# Fitting an antibody to the charged face of a CRM domain

A surface that mixes positive and negative charges is a difficult thing to grip. Charged groups are comfortable in water, so a binder that covers them must offer suitable partners, and a charge that suits one spot can be repelled next door. Our target, a CRM domain-containing protein from Thermoprotei, presents an acidic stretch of helix beside lysines, arginines and a small hydrophobic patch.

Target sequence: MSSEKEFRRKLERRDVNRIMSTEKAVIRIGVKGLTEGLLNEIKRQLNARGVIKIRVLKSVREKITEEDLKEFLRKINARIISRRGYVYLVAKT

Starting antibody Fv: VH: EVKLVESGGDLVKPGGSLKLSCAASGFTFSNYDMSWVRQTPDKRLEWVATITERGKYTYYPDSVKGRFTISRDNAKNTLYLQMSSLKSEDTAMYYCARLLELGTMTLDYWGQGTTVTVSS VL: DIELTQSPSSLTVTAGEKVTMSCKSSQSFDVGNYVGLQLTWYQQKPGQPPKLLIYWASNRASGVPDRFTGSGSGRDFTLTISSVQAEDLAVYYCQNNRHDTITFGAGTKLELK

The structures, and every verdict on whether a change strengthens, weakens or preserves binding, are computed rather than measured. Antibody residues are labelled heavy or light, and numbering runs sequentially along each chain. The starting design is the first lead.

## The light-chain edge and the heavy-chain loops

We begin with light L37E, replacing a leucine that rests on target Leu11. Carrying this change, the binder is predicted to bind like the current lead, which stays. The glutamate finds no steady partner and the pose shifts, loosening nearby contacts, including one with target Arg8. The leucine seems dispensable.

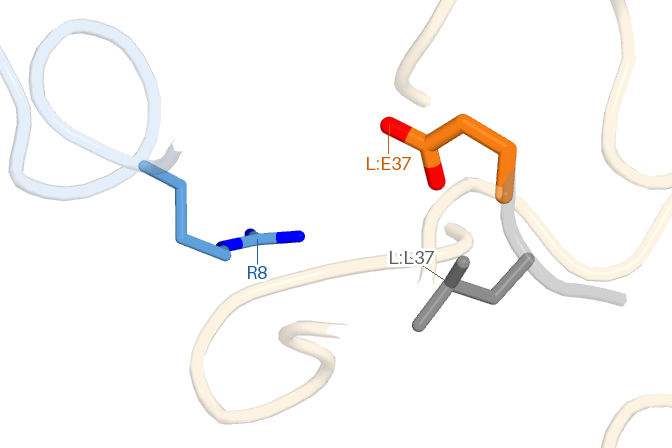
Light L37E near target Arg8, with the old binder laid onto the new pose: old side chain gray, new one orange, target residues blue. In every panel, a dashed line is a polar contact in that particular model; some don't hold up in repeat predictions, and the text doesn't count them.

Heavy Y59I removes a tyrosine that hydrogen-bonds to target Glu71 and lies against Arg74. Set against the current lead, the variant's predicted binding is far inferior. No reliable pose emerges, perhaps because isoleucine offers neither the hydroxyl nor the flat ring.

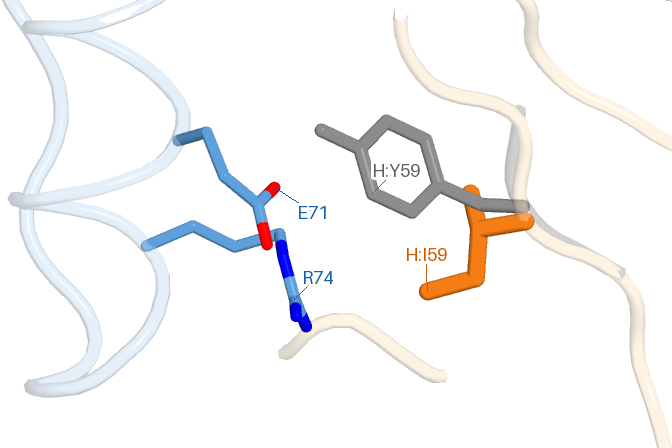
Heavy Y59I laid onto the earlier pose, with target Glu71 and Arg74.

Heavy G55T adds a side chain where glycine only grazes target Glu67. Relative to the current lead, it probably binds the same in the model, and it is not kept. Its hydrogen bond to Glu67 comes from the backbone, so the side chain appears to add little.

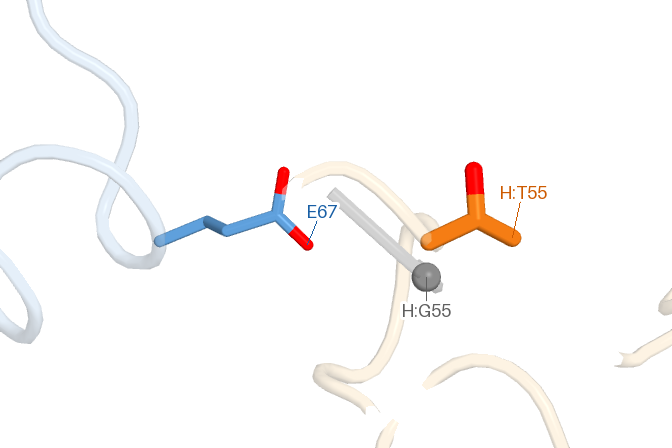
Heavy G55T beside target Glu67.

Heavy L102P/light N33K alters a leucine lying across target Ile80, Ser82 and Arg83, and an asparagine whose backbone pairs with that of target Arg9. Against the target, the variant is predicted to perform far worse than the current lead. It cannot be placed confidently, and this trial alone cannot apportion the blame.

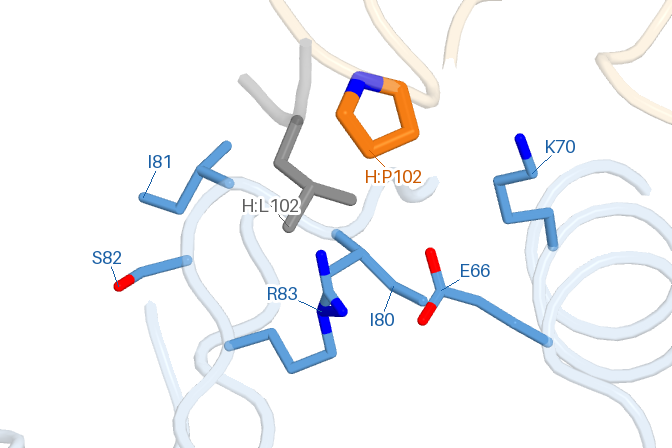
Heavy L102P laid onto the earlier pose, with target Ile80, Ile81, Ser82 and Arg83.

Heavy D33N neutralizes an aspartate that forms a salt bridge with target Lys70. With this change, the binder is expected to bind far worse than the current lead, and its pose becomes uncertain. Asparagine is nearly the same shape, which points to the lost charge.

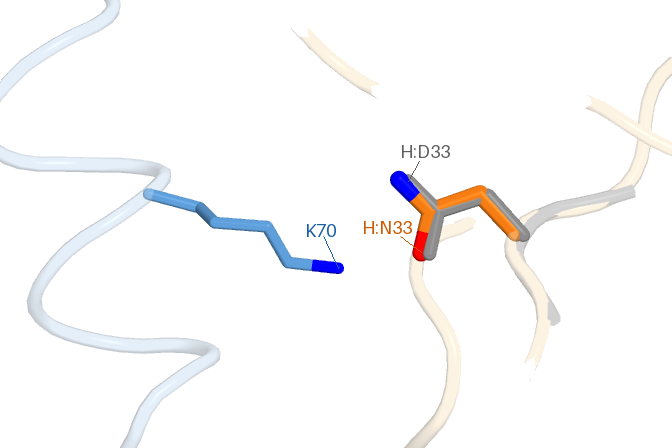
Heavy D33N laid onto the earlier pose, with target Lys70.

Heavy G55A returns to the glycine skimming target Glu67. Compared with the current lead, its computed binding is indistinguishable, and the glycine stays. Like threonine, alanine makes a backbone hydrogen bond to Glu67, suggesting room for a small side chain but no reward.

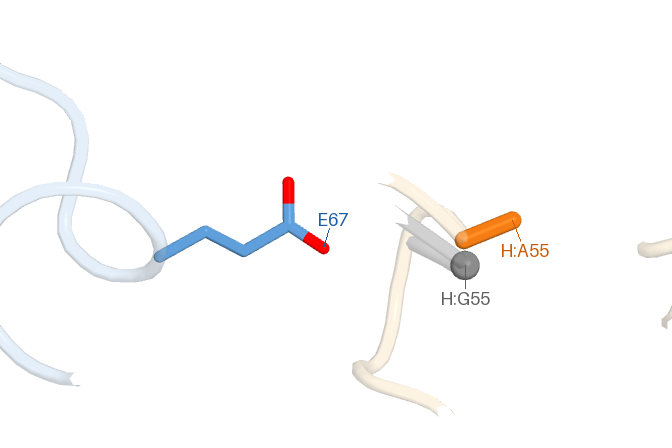
Heavy G55A beside target Glu67.

## The target's backbone, hydrophobic patch and acidic helix

Light V31N replaces a valine nestled against target Gly50 and Lys92. Relative to the current lead, it is predicted to bind better, and it becomes the new lead. Asparagine keeps that packing and hydrogen-bonds to the Lys92 backbone, plausibly satisfying a polar group that valine's side chain cannot.

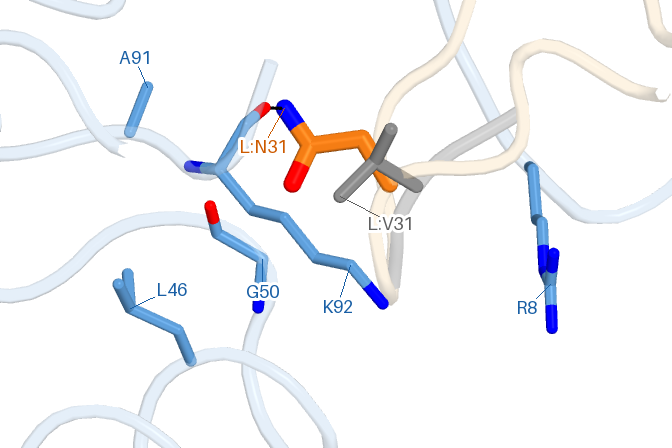
Light V31N with target Gly50, Ala91 and Lys92.

Heavy Y57K/light W56I exchanges two aromatic residues. The tyrosine touches target Glu67 and Glu71 and hydrogen-bonds to Asp68, while the tryptophan covers target Leu11, Val16 and Ile81. The variant is modelled to perform far worse than the current lead, with no trustworthy pose. Lysine's charge looks suited to the acidic helix, but losing either ring could outweigh that attraction.

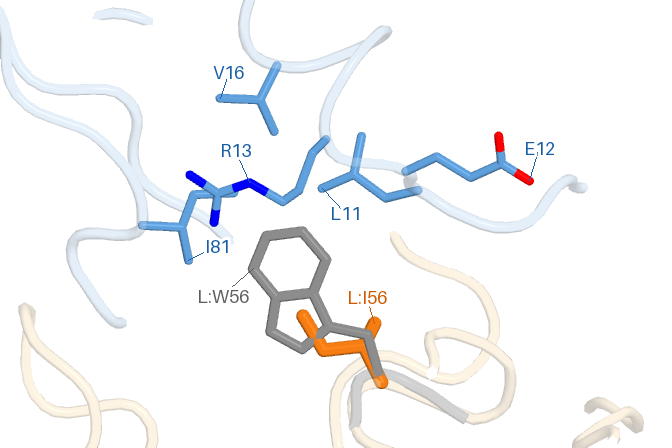
Light W56I laid onto the earlier pose, with target Leu11, Val16 and Ile81.

Heavy E53I replaces a glutamate that bridges to target Lys70 while sitting near the like charges of Glu66 and Glu67. Carrying it, the binder is predicted to bind far worse than the current lead. No convincing pose results, and the salt bridge is probably worth more than the relief from repulsion.

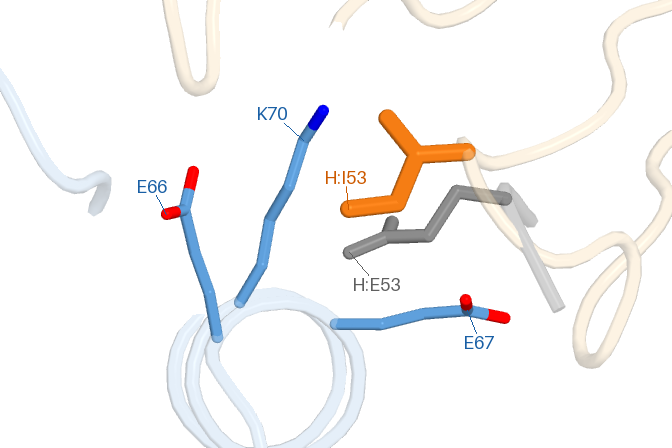
Heavy E53I with target Glu66, Glu67 and Lys70.

## CDR-H3 and its neighbouring loops

Heavy M105D/light N33K changes a methionine leaning on target Arg79, along with the asparagine paired with the backbone of target Arg9. Set against the current lead, the variant's predicted binding is superior, and both changes are carried forward. Heavy Asp105 forms salt bridges with target Arg74 and Arg79, while light Lys33 keeps the backbone bond. The bridges are a plausible explanation, although the changes are not separated here.

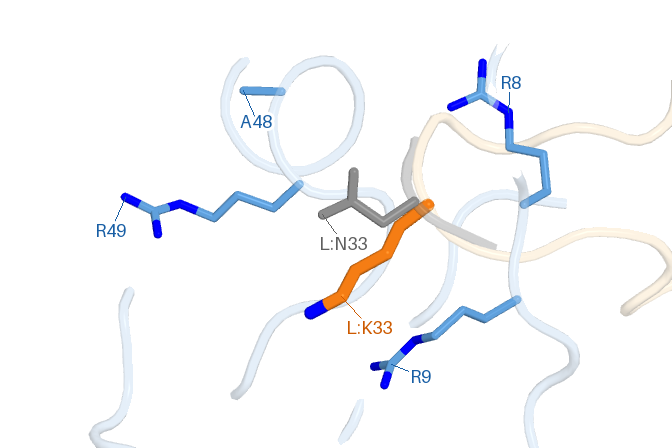
Light N33K with target Arg8, Arg9, Ala48 and Arg49.

Heavy L102P now comes alone, at a leucine spanning target Ile80 through Arg83. Relative to the current lead, it is expected to bind far worse. The pose is again unresolved, so proline alone could account for the earlier paired result. It probably sacrifices packing and distorts the loop where heavy Gly103 meets the target's backbone.

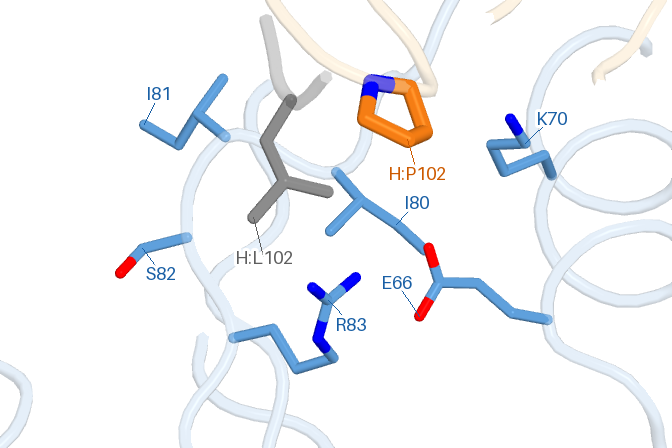
Heavy L102P laid onto the earlier pose, along target Ile80 through Arg83.

Heavy E53L/G103A changes the glutamate paired with target Lys70 and the glycine whose backbone bonds to that of target Ile80. Against the target, the variant is predicted to perform far worse than the current lead. Heavy Leu53 touches target Glu67 but makes no salt bridge, heavy Ala103 has no steady contact, and neighbouring CDR-H3 contacts loosen. Either change could be responsible.

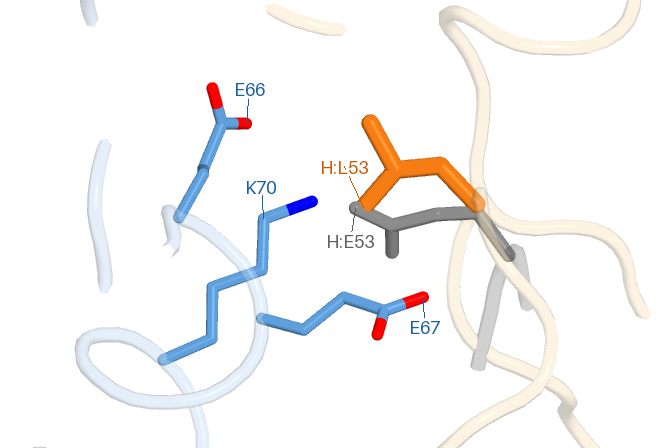
Heavy E53L with target Glu66, Glu67 and Lys70.

Light N31L replaces the asparagine that now hydrogen-bonds to the backbones of target Gly50 and Lys92. With leucine there, the binder is computed to bind far worse than the current lead. The residue retains only its packing against Lys92. Since valine also trails asparagine, this spot appears to reward hydrogen bonding over hydrophobic bulk.

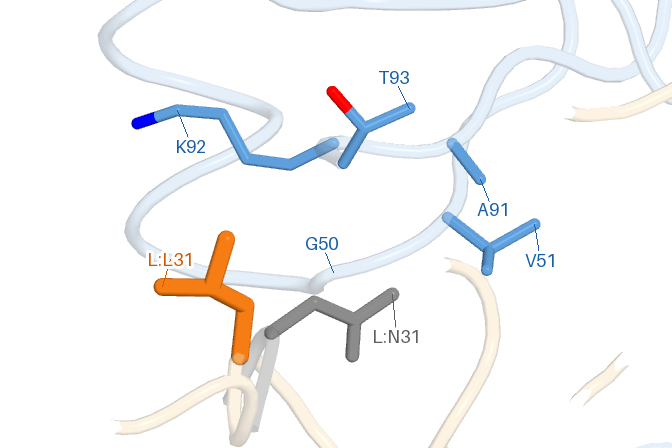
Light N31L with target Gly50, Val51 and Lys92.

Heavy D105Q swaps the aspartate bridging target Arg74 and Arg79 for a neutral amide. Compared with the current lead, its predicted binding is inferior. Glutamine touches and hydrogen-bonds to Arg79 but loses Arg74, supporting the idea that negative charge matters here.

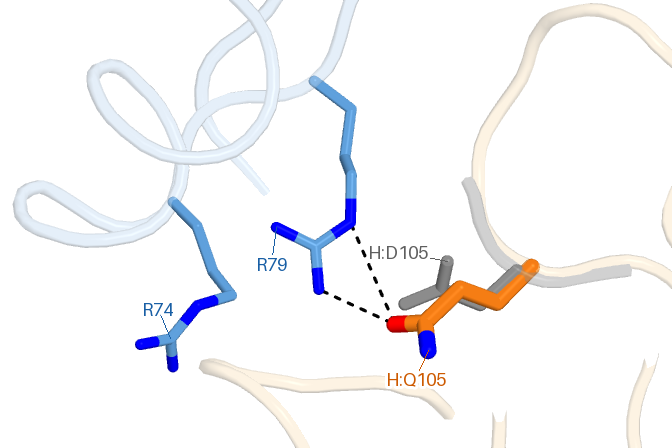
Heavy D105Q with target Arg74 and Arg79.

## Hydroxyl groups in CDR-L1 and CDR-H2

Light Y34F removes the hydroxyl from a ring lying against target Arg9, Lys10, Leu11 and Val51. Relative to the current lead, it probably binds the same in the model, so tyrosine stays. Phenylalanine keeps all those contacts except Lys10, suggesting that the ring does most of the work.

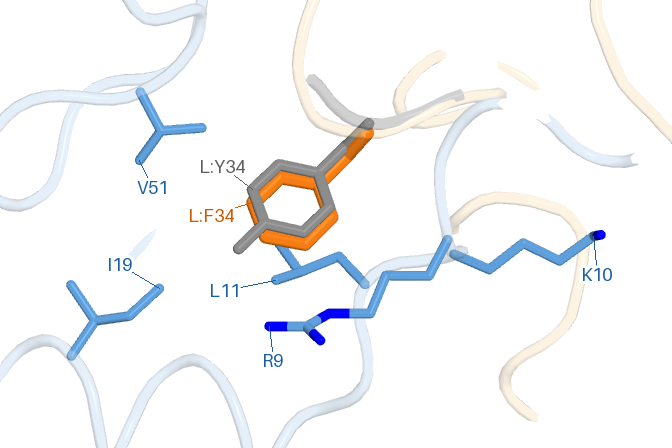
Light Y34F with target Arg9, Lys10, Leu11 and Val51.

Heavy T52S trims a methyl group from a threonine that touches and hydrogen-bonds to target Glu67. Against the target, the variant is predicted to perform better than the current lead, and it is kept. Serine makes the same interactions, while light Lys33 and light Ser58 lose contacts with target Arg9 and Lys10, respectively. The contacts do not explain the gain.

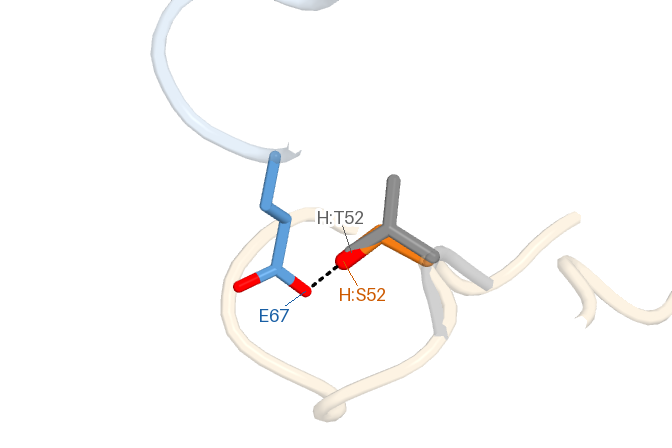
Heavy T52S beside target Glu67.

## The whole interface

The best design carries heavy T52S/M105D and light V31N/N33K. Its interface is confidently modelled, and it is predicted to bind far better than the start.

Final sequence: VH: EVKLVESGGDLVKPGGSLKLSCAASGFTFSNYDMSWVRQTPDKRLEWVATISERGKYTYYPDSVKGRFTISRDNAKNTLYLQMSSLKSEDTAMYYCARLLELGTDTLDYWGQGTTVTVSS VL: DIELTQSPSSLTVTAGEKVTMSCKSSQSFDNGKYVGLQLTWYQQKPGQPPKLLIYWASNRASGVPDRFTGSGSGRDFTLTISSVQAEDLAVYYCQNNRHDTITFGAGTKLELK

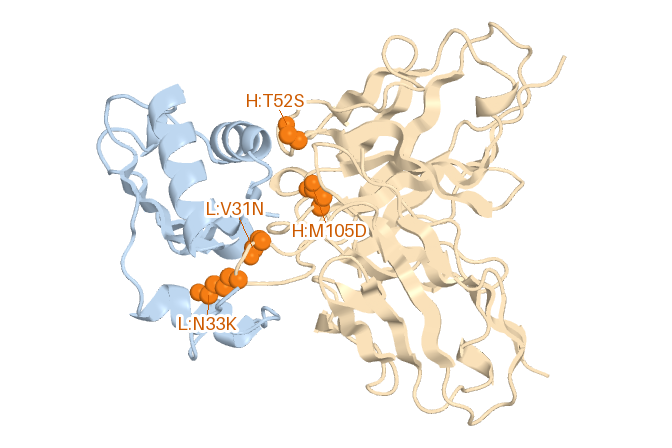
The final complex, with the target pale blue, the binder pale orange and side chains that differ from the start as orange spheres.

The predictions favor acids facing the target's basic residues: heavy Asp33 and Glu53 at target Lys70, and heavy Asp105 at target Arg74 and Arg79. They also favor light Asn31 for bonding to the target's backbone, a small hydroxyl at heavy Ser52, heavy Tyr59 against the helix and heavy Leu102 along the strand. Heavy Tyr57, heavy Gly103 and light Trp56 look worth keeping, though the evidence comes only from paired changes.

Heavy position 55 and light positions 34 and 37 tolerate the substitutions tried, without predicted benefit. The changes to avoid are neutralizing those paired acids, putting proline at heavy position 102, and trading a well-placed polar side chain for an aliphatic one.